The target is 1,4-dihydroxy-2-naphthoyl-CoA hydrolase from Cyanobacteriota.

Target sequence: MSFTYNRTVRFQDTDAAGVVYFANVLAMCHEAYEDSLAKVGINLKTFFSHTAVAVPIIHSSVDFFQPMFCGDKLLIDGIPQRLSDSKFEIKYQVIDAASPQRHLADALTRHVCIDTNTRTKIILPDGMINWLYSTTKKR

Starting minibinder sequence: NNNKSIRVYFFSLVLLAKDGKYFTAKIMLMDGIYRLHLYNQDGVLVVDRDYKTQDEIKAVFRDYGIVENDIAILFDED

Predicted complex (target, then binder):
């Protein structure tokens, strides 16, 4: 798969019922996204500063198959795919690292590249294209 | 092991208004109904309401002076 992130469920990720709240699945997936950017040399402070270019999320979803509990060790796999000159999405699989056959959740985020001054869609910068290439499944 | 599916529309940037103010919006789609939470720059929830269509939400954004470019980006329009 294109990138993989190891994450232990924290108490603060869980709700009053002791299970991970669905919005926190997206937060854990965002951690995996950040880790993947850093691994190809993207400076996260600069990337998320929004000084000239921003790559916001415009859509997300979660399909929740099995509950996750505090202390669970997760494997979060992300597969980015370019949708257009300015857009990509990431499909996530959240797997129990202790029992890899246990598929716990799927998530999706859709991202668009914009000029922060004009607030218009722009072509993905070379750094993002390089990230997509380095994380895209090869034949 | 039952599937439970939630769709969230989320704009991770602020929405700019013509008067220089800005907003944060969260839109959740559940059972064909759009729930809008719109926060002003002080973090006050100024809209907490259900709508049947995206066009109704766009109209609300226009009433708050949110710029057309941001509306188009959020709803993934060309």
């Amino acid at each position: 798969m294109s990138f993989t992130y190891n994450r232990t469920v924290r108490f603060q990720d869980t709700d009053a019922a002791g299970v991970v709240y669905f919005a926190n699945v997206l937060a854990m997936c965002h951690e995996a996204y950040e880790d993947s950017l850093a691994k190809v040399g993207i400076n996260l402070k600069t990337f998320f500063s929004h000084t000239a270019v921003a790559v916001p999320i415009i859509h997300s979803s979660v399909d929740f198959f099995q509950p996750m509990f505090c202390g669970d060790k997760l494997l979060i796999d992300g597969i980015p795919q370019r949708l257009s000159d300015s857009k990509f999405e990431i499909k996530y699989q959240v797997i129990d690292a202790a029992s890899p056959q246990r598929h716990l959740a799927d998530a999706l985020t859709r991202h668009v590249c914009i000029d922060t001054n004009t607030r218009t869609k722009i072509i993905l910068p070379d750094g993002m294209i390089n990230w997509l290439y380095s994380t895209t499944k090869k034949r | 092991n039952n599937n439970k599916s939630i769709r969230v529309y989320f704009f991770s940037l602020v929405l700019l208004a013509k008067d220089g103010k800005y907003f944060t919006a969260k839109i959740m789609l559940m059972d064909g109904i759009y729930r809008l939470h719109l926060y002003n720059q002080d973090g006050v929830l100024v809209v907490d309401r259900d709508y049947k269509t995206q066009d109704e939400i766009k109209a609300v954004f226009r009433d708050y002076g949110i710029v057309e470019n941001d509306i188009a980006i959020l709803f993934d329009e060309d």

No experiment stands behind the structures or binding outcomes here; all are computed predictions.

The first variant, D76F, seemed to diminish predicted affinity. In the starting binder, loop residue D76 lay against the target's I58 and formed salt bridges with its K87 and R110. Phenylalanine has no charge to pair with those basic side chains, a likely reason for the loss, though the variant could not be placed reliably on the target.

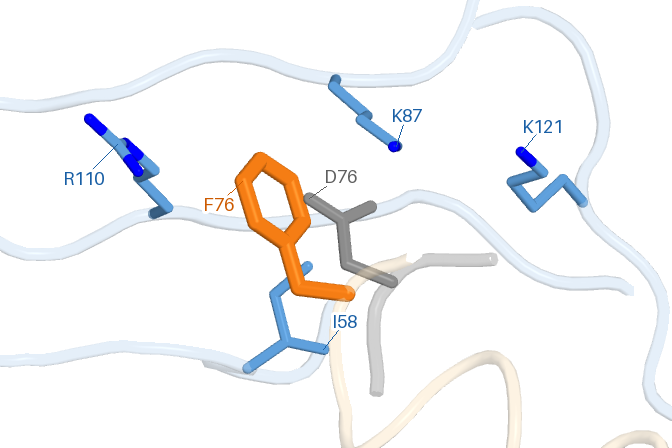
D76F near target I58, K87 and R110, with the old side chain in gray, the new one in orange and target residues in blue. In every panel, a dashed line is a polar contact in that particular model; the text counts only contacts that most of the models share.

Y9T/L16F/D76Y appeared to have little effect on modelled binding, so the start remained the working design. On the binder's first strand, T9 touched target H59 and S61, and F16 kept the contact with target R119. Y76 gave up the salt bridges but packed more widely, reaching target L83 and hydrogen bonding to the backbone of target H111. That may have offset the lost charge, although the other changes and a shifted pose blur the picture.

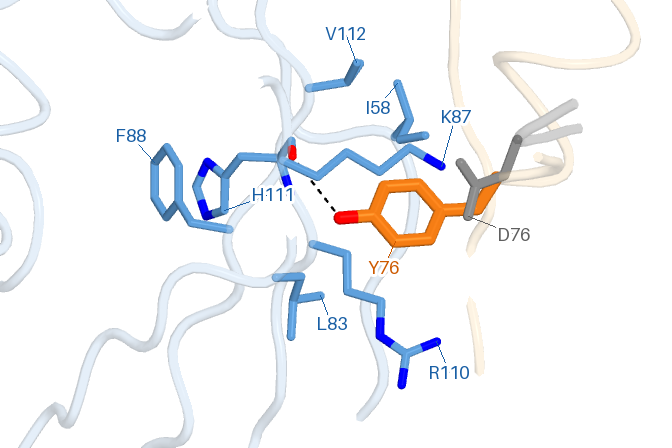
D76Y among target I58, L83, K87, R110 and H111.

Relative to the working design, N69F was predicted to bind worse. N69, on the binder's second helix, had hydrogen bonded to the backbone of target T118 and rested against the neighbouring R119. No dependable pose emerged, but a bulky ring unable to make that bond plausibly suited this polar loop poorly.

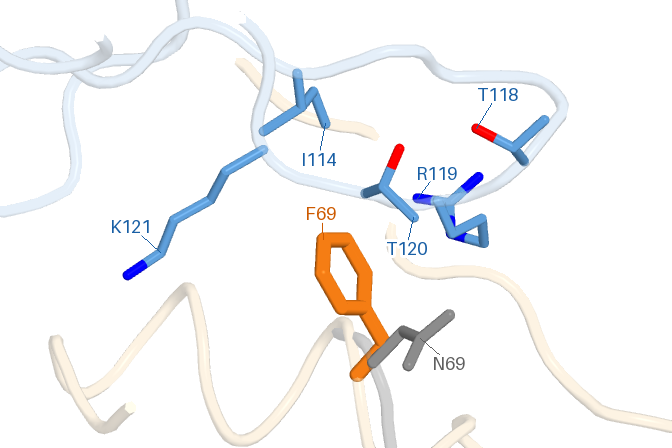
N69F beside target T118, R119 and T120.

Carrying L74Y/D76L/E77Q, the binder was severely impaired in predicted binding. Its helix residue L74 had only grazed target I58, while D76 supplied salt bridges and the backbone of E77 hydrogen bonded to target K121. Removing two negative charges near basic target residues may have hurt, but the new pose was uncertain and no single change can be blamed.

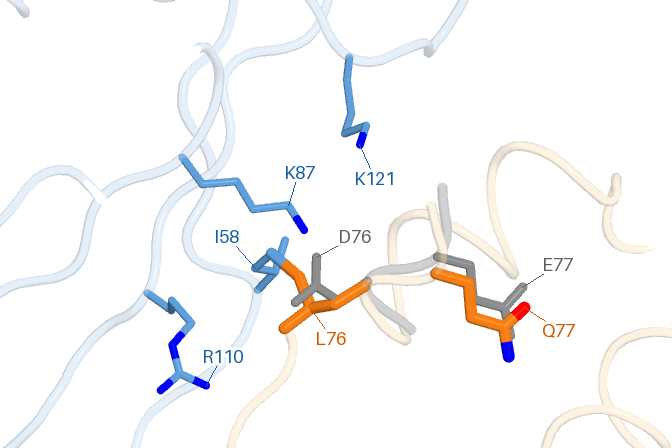
D76L and E77Q near target I58, K87, R110 and K121.

Where F11W was made, the binder's computed affinity climbed, and this became the working design. On the first strand, F11 had packed against target P56 and I58. Tryptophan instead lay against target H59 and hydrogen bonded to it, something a phenylalanine side chain cannot do. The pose also moved, with binder I6 switching its backbone partner from target V62 to F64, so the benefit may not have been purely local.

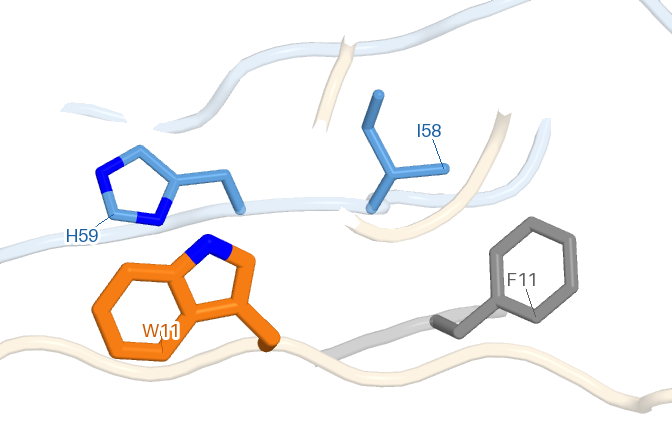
F11W beside target I58 and H59, with the old binder laid onto the new pose.

W11Y seemed to weaken predicted affinity. Tyrosine only brushed target I58 and H59, losing the packing and hydrogen bond that tryptophan had made. Its ring is also aromatic and carries a hydrogen bond donor, which suggests that the size and shape of the indole mattered.

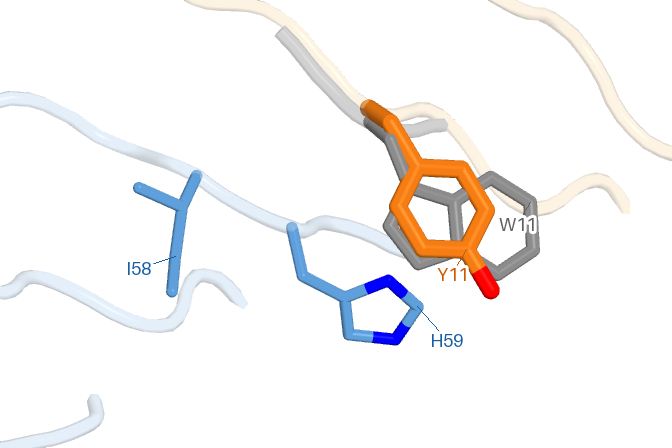
W11Y next to target I58 and H59.

D76I appeared to impair modelled binding greatly. The change removed the binder's charged partner for target K87 and R110, and left no trustworthy pose. As with phenylalanine, a purely hydrophobic side chain was apparently a poor trade for the salt bridges, even with target I58 nearby.

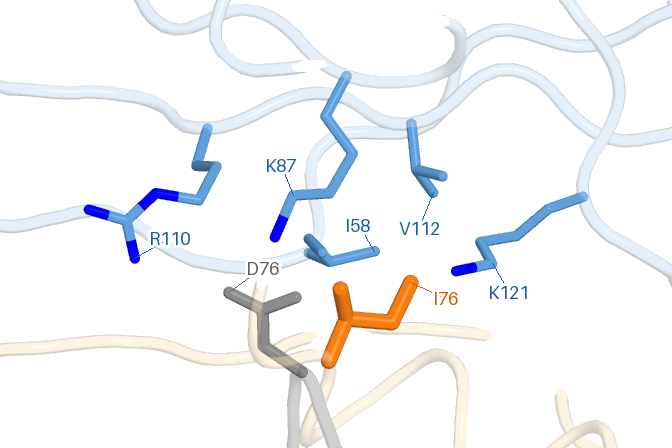
D76I among target I58, K87, R110 and V112.

Compared with the working design, L74D was expected to bind far worse. Binder L74 scarcely reached target I58, so its interface contacts do not explain the drop, and the variant's placement was unresolved. One possibility is that leucine supported the binder's own helix, a job to which aspartate is poorly suited.

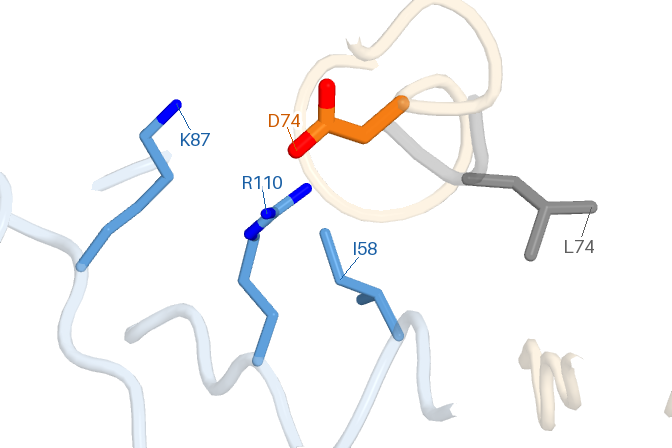
L74D near target I58, K87 and R110, with the variant laid onto the earlier design's pose.

With N69D, the binder was impaired in computed binding. In the working design, N69 hydrogen bonded to the backbone of target R119, whereas aspartate hardly met that residue. Asparagine can donate a hydrogen bond to a backbone carbonyl, and neither aspartate nor phenylalanine can, which could account for both results at this position.

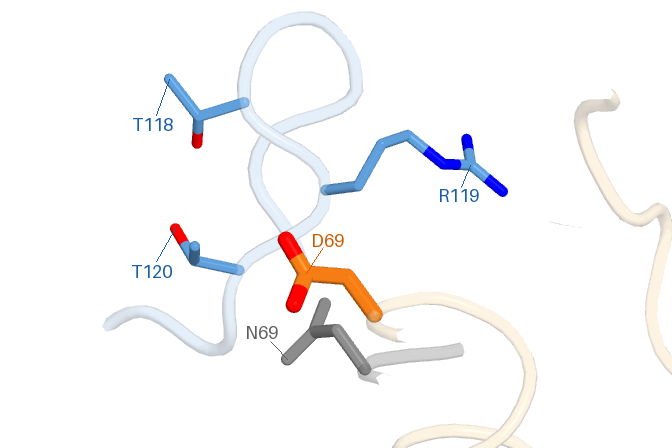
N69D beside target T118, R119 and T120.

Where I6V was made, predicted affinity was roughly preserved, and the change was not carried forward. This first-strand residue kept its backbone hydrogen bond with target F64 and added a contact with target F22. Both side chains are beta-branched and comfortable in strands, probably making them interchangeable here.

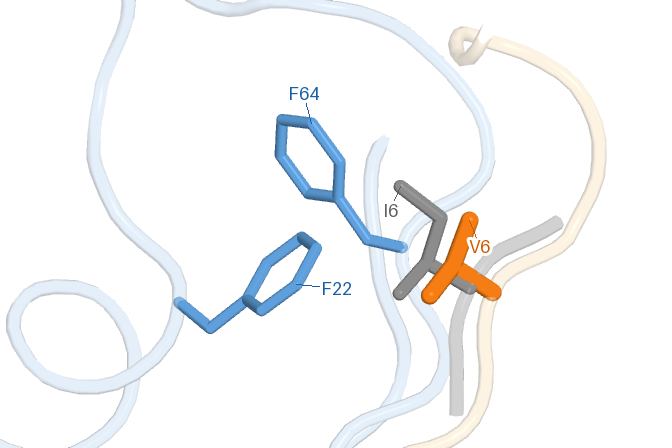
I6V with target F22 and F64.

Y9E seemed to enhance predicted affinity substantially, and it joined the working design. On the first strand, tyrosine had rested against target H59 and S61; glutamate hydrogen bonded to H59. Elsewhere, binder D78 gained a salt bridge with target K87, binder F10 and W11 lost hydrogen bonds to H59, and binder D76 came away from target I58. A carboxylate may simply be the better partner for that histidine, though the new salt bridge could also have contributed.

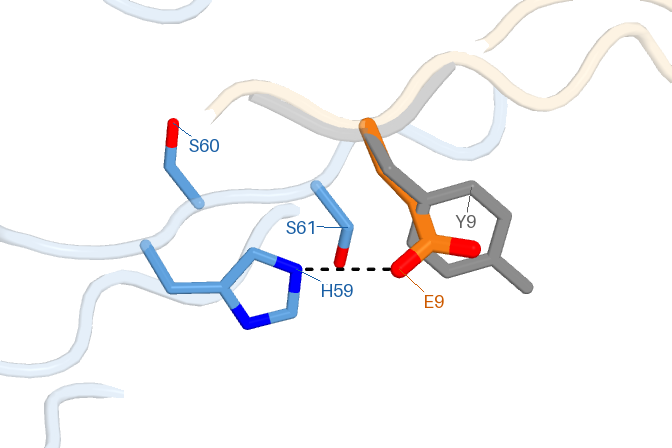
Y9E alongside target H59, S60 and S61.

S12W appeared to impair computed binding to the target. Serine and tryptophan made the same backbone hydrogen bond from the first strand to target I58, so the contacts leave the loss unexplained. Perhaps the position had little room for so large a side chain.

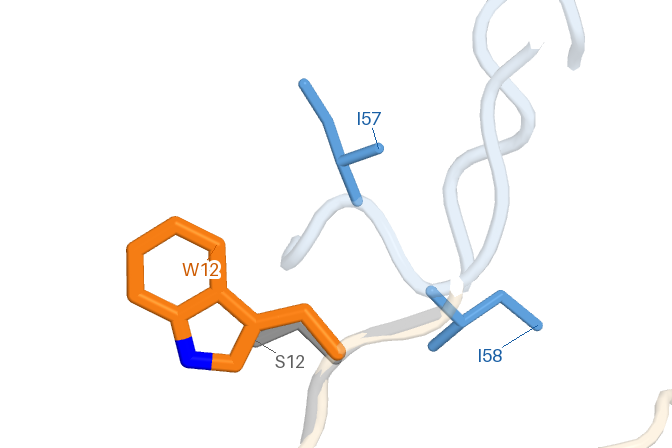
S12W beside target I57 and I58.

Relative to the working design, S5V/Y22K/D70S was predicted to bind better, and all three changes were kept. In the binder's opening loop, V5 added target D63 to an existing contact with F65. On the second strand, where tyrosine had only skimmed target R119, K22 packed against it and hydrogen bonded to the backbone of target T116. Helix residue S70 gave up aspartate's salt bridge with R119, and binder N69 lost its hydrogen bond. Meanwhile, binder V14 settled against R119, and binder I73 against target I114 and T120. Broader packing may have outweighed the lost polar contacts, but the credit belongs to the set.

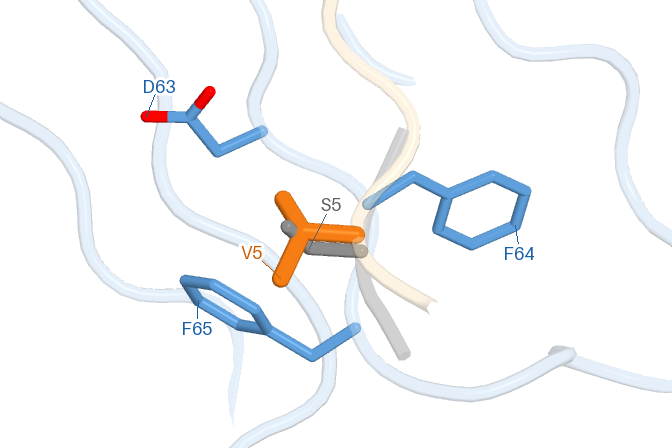
S5V near target D63, F64 and F65.

Carrying E9L, the binder lost ground in modelled binding. Leucine still touched target H59 and S61 but could not make glutamate's hydrogen bond. Binder F10 and W11 regained their bonds to H59, apparently without making up the difference, which strengthens the case for a carboxylate at position 9.

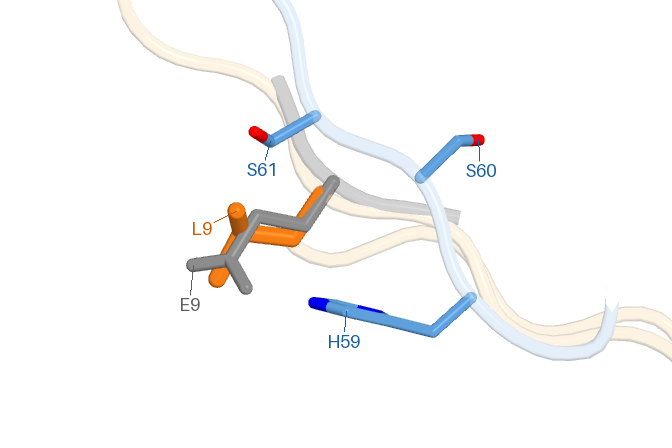
E9L alongside target H59, S60 and S61.

Where K22F was made, computed affinity held about steady, and the working design kept its lysine. Phenylalanine lost the hydrogen bond to target T116 but still lay against target R119. That bond therefore looked dispensable, at least while the packing survived.

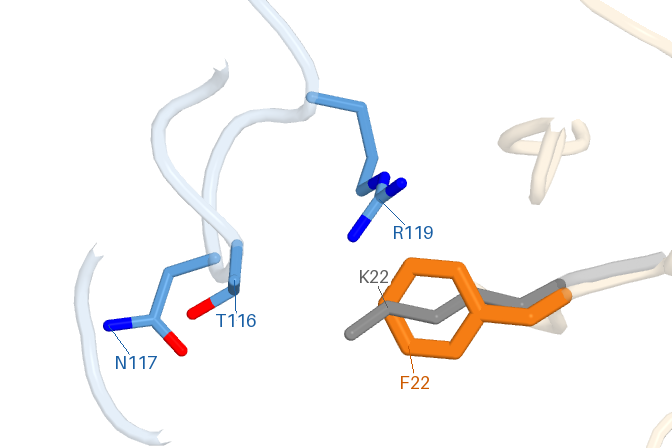
K22F near target T116, N117 and R119.

R7K/L16V/I73R seemed to diminish predicted affinity sharply. Binder K7 still touched target D63 but lacked arginine's salt bridge, while V16 stayed against target R119. On the binder's helix, R73 gained a hydrogen bond to the R119 backbone and stayed against target K121, but lost isoleucine's packing with target I114 and T120. Binder K22 also lost its bond to target T116. The missing salt bridge and hydrophobic contacts are both plausible causes, and this variant cannot separate them.

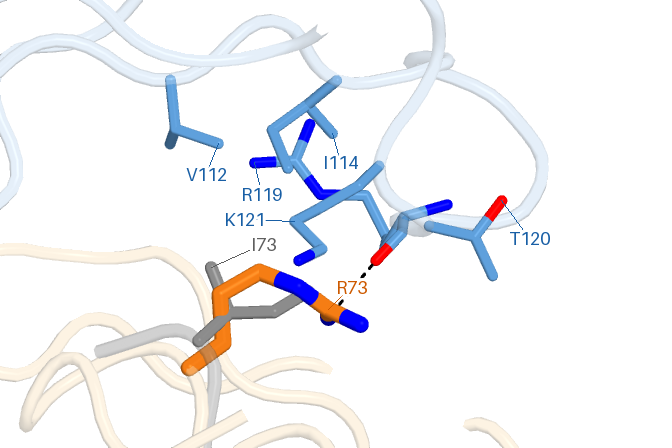
I73R among target I114, R119, T120 and K121.

The best design overall carried S5V/Y9E/F11W/Y22K/D70S. It was predicted to bind far better than the start, with a confidently modelled interface.

Final sequence: NNNKVIRVEFWSLVLLAKDGKKFTAKIMLMDGIYRLHLYNQDGVLVVDRDYKTQDEIKAVFRDYGIVENSIAILFDED

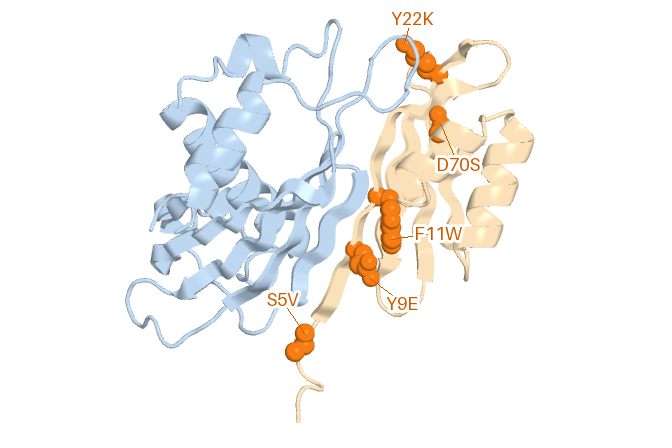
The whole final complex, with the target in pale blue, the binder in pale orange and side chains that differ from the start as orange spheres.

For this target, the predictions favor a binder whose first strand pairs backbone to backbone with the target's, through binder positions 6, 8, 10 and 12 opposite target F64, V62, S60 and I58. Around target H59, they prefer glutamate at binder position 9 over tyrosine or leucine, and tryptophan at 11 over smaller aromatics. Isoleucine or valine serves at 6, and serine is preferred to tryptophan at 12. In the best model, the binder's hydrophobic V8, F10 and M30 cover target F22 and L26.

Around the target's R119 loop, the favored design relies largely on packing from binder positions 14, 16, 22 and 73, with either lysine or phenylalanine at 22. The binder's acidic D76 and D78 meet the basic patch of target K87, R110 and K121. Binder V5, R7, S70 and I73 are reasonable to keep, though they were tested only in combinations.

The predictions argue against purely hydrophobic replacements for binder D76, where only tyrosine was tolerated, and then alongside other changes. They also disfavor phenylalanine or aspartate at 69, and aspartate at 74, a position that mattered despite having almost no contact with the target.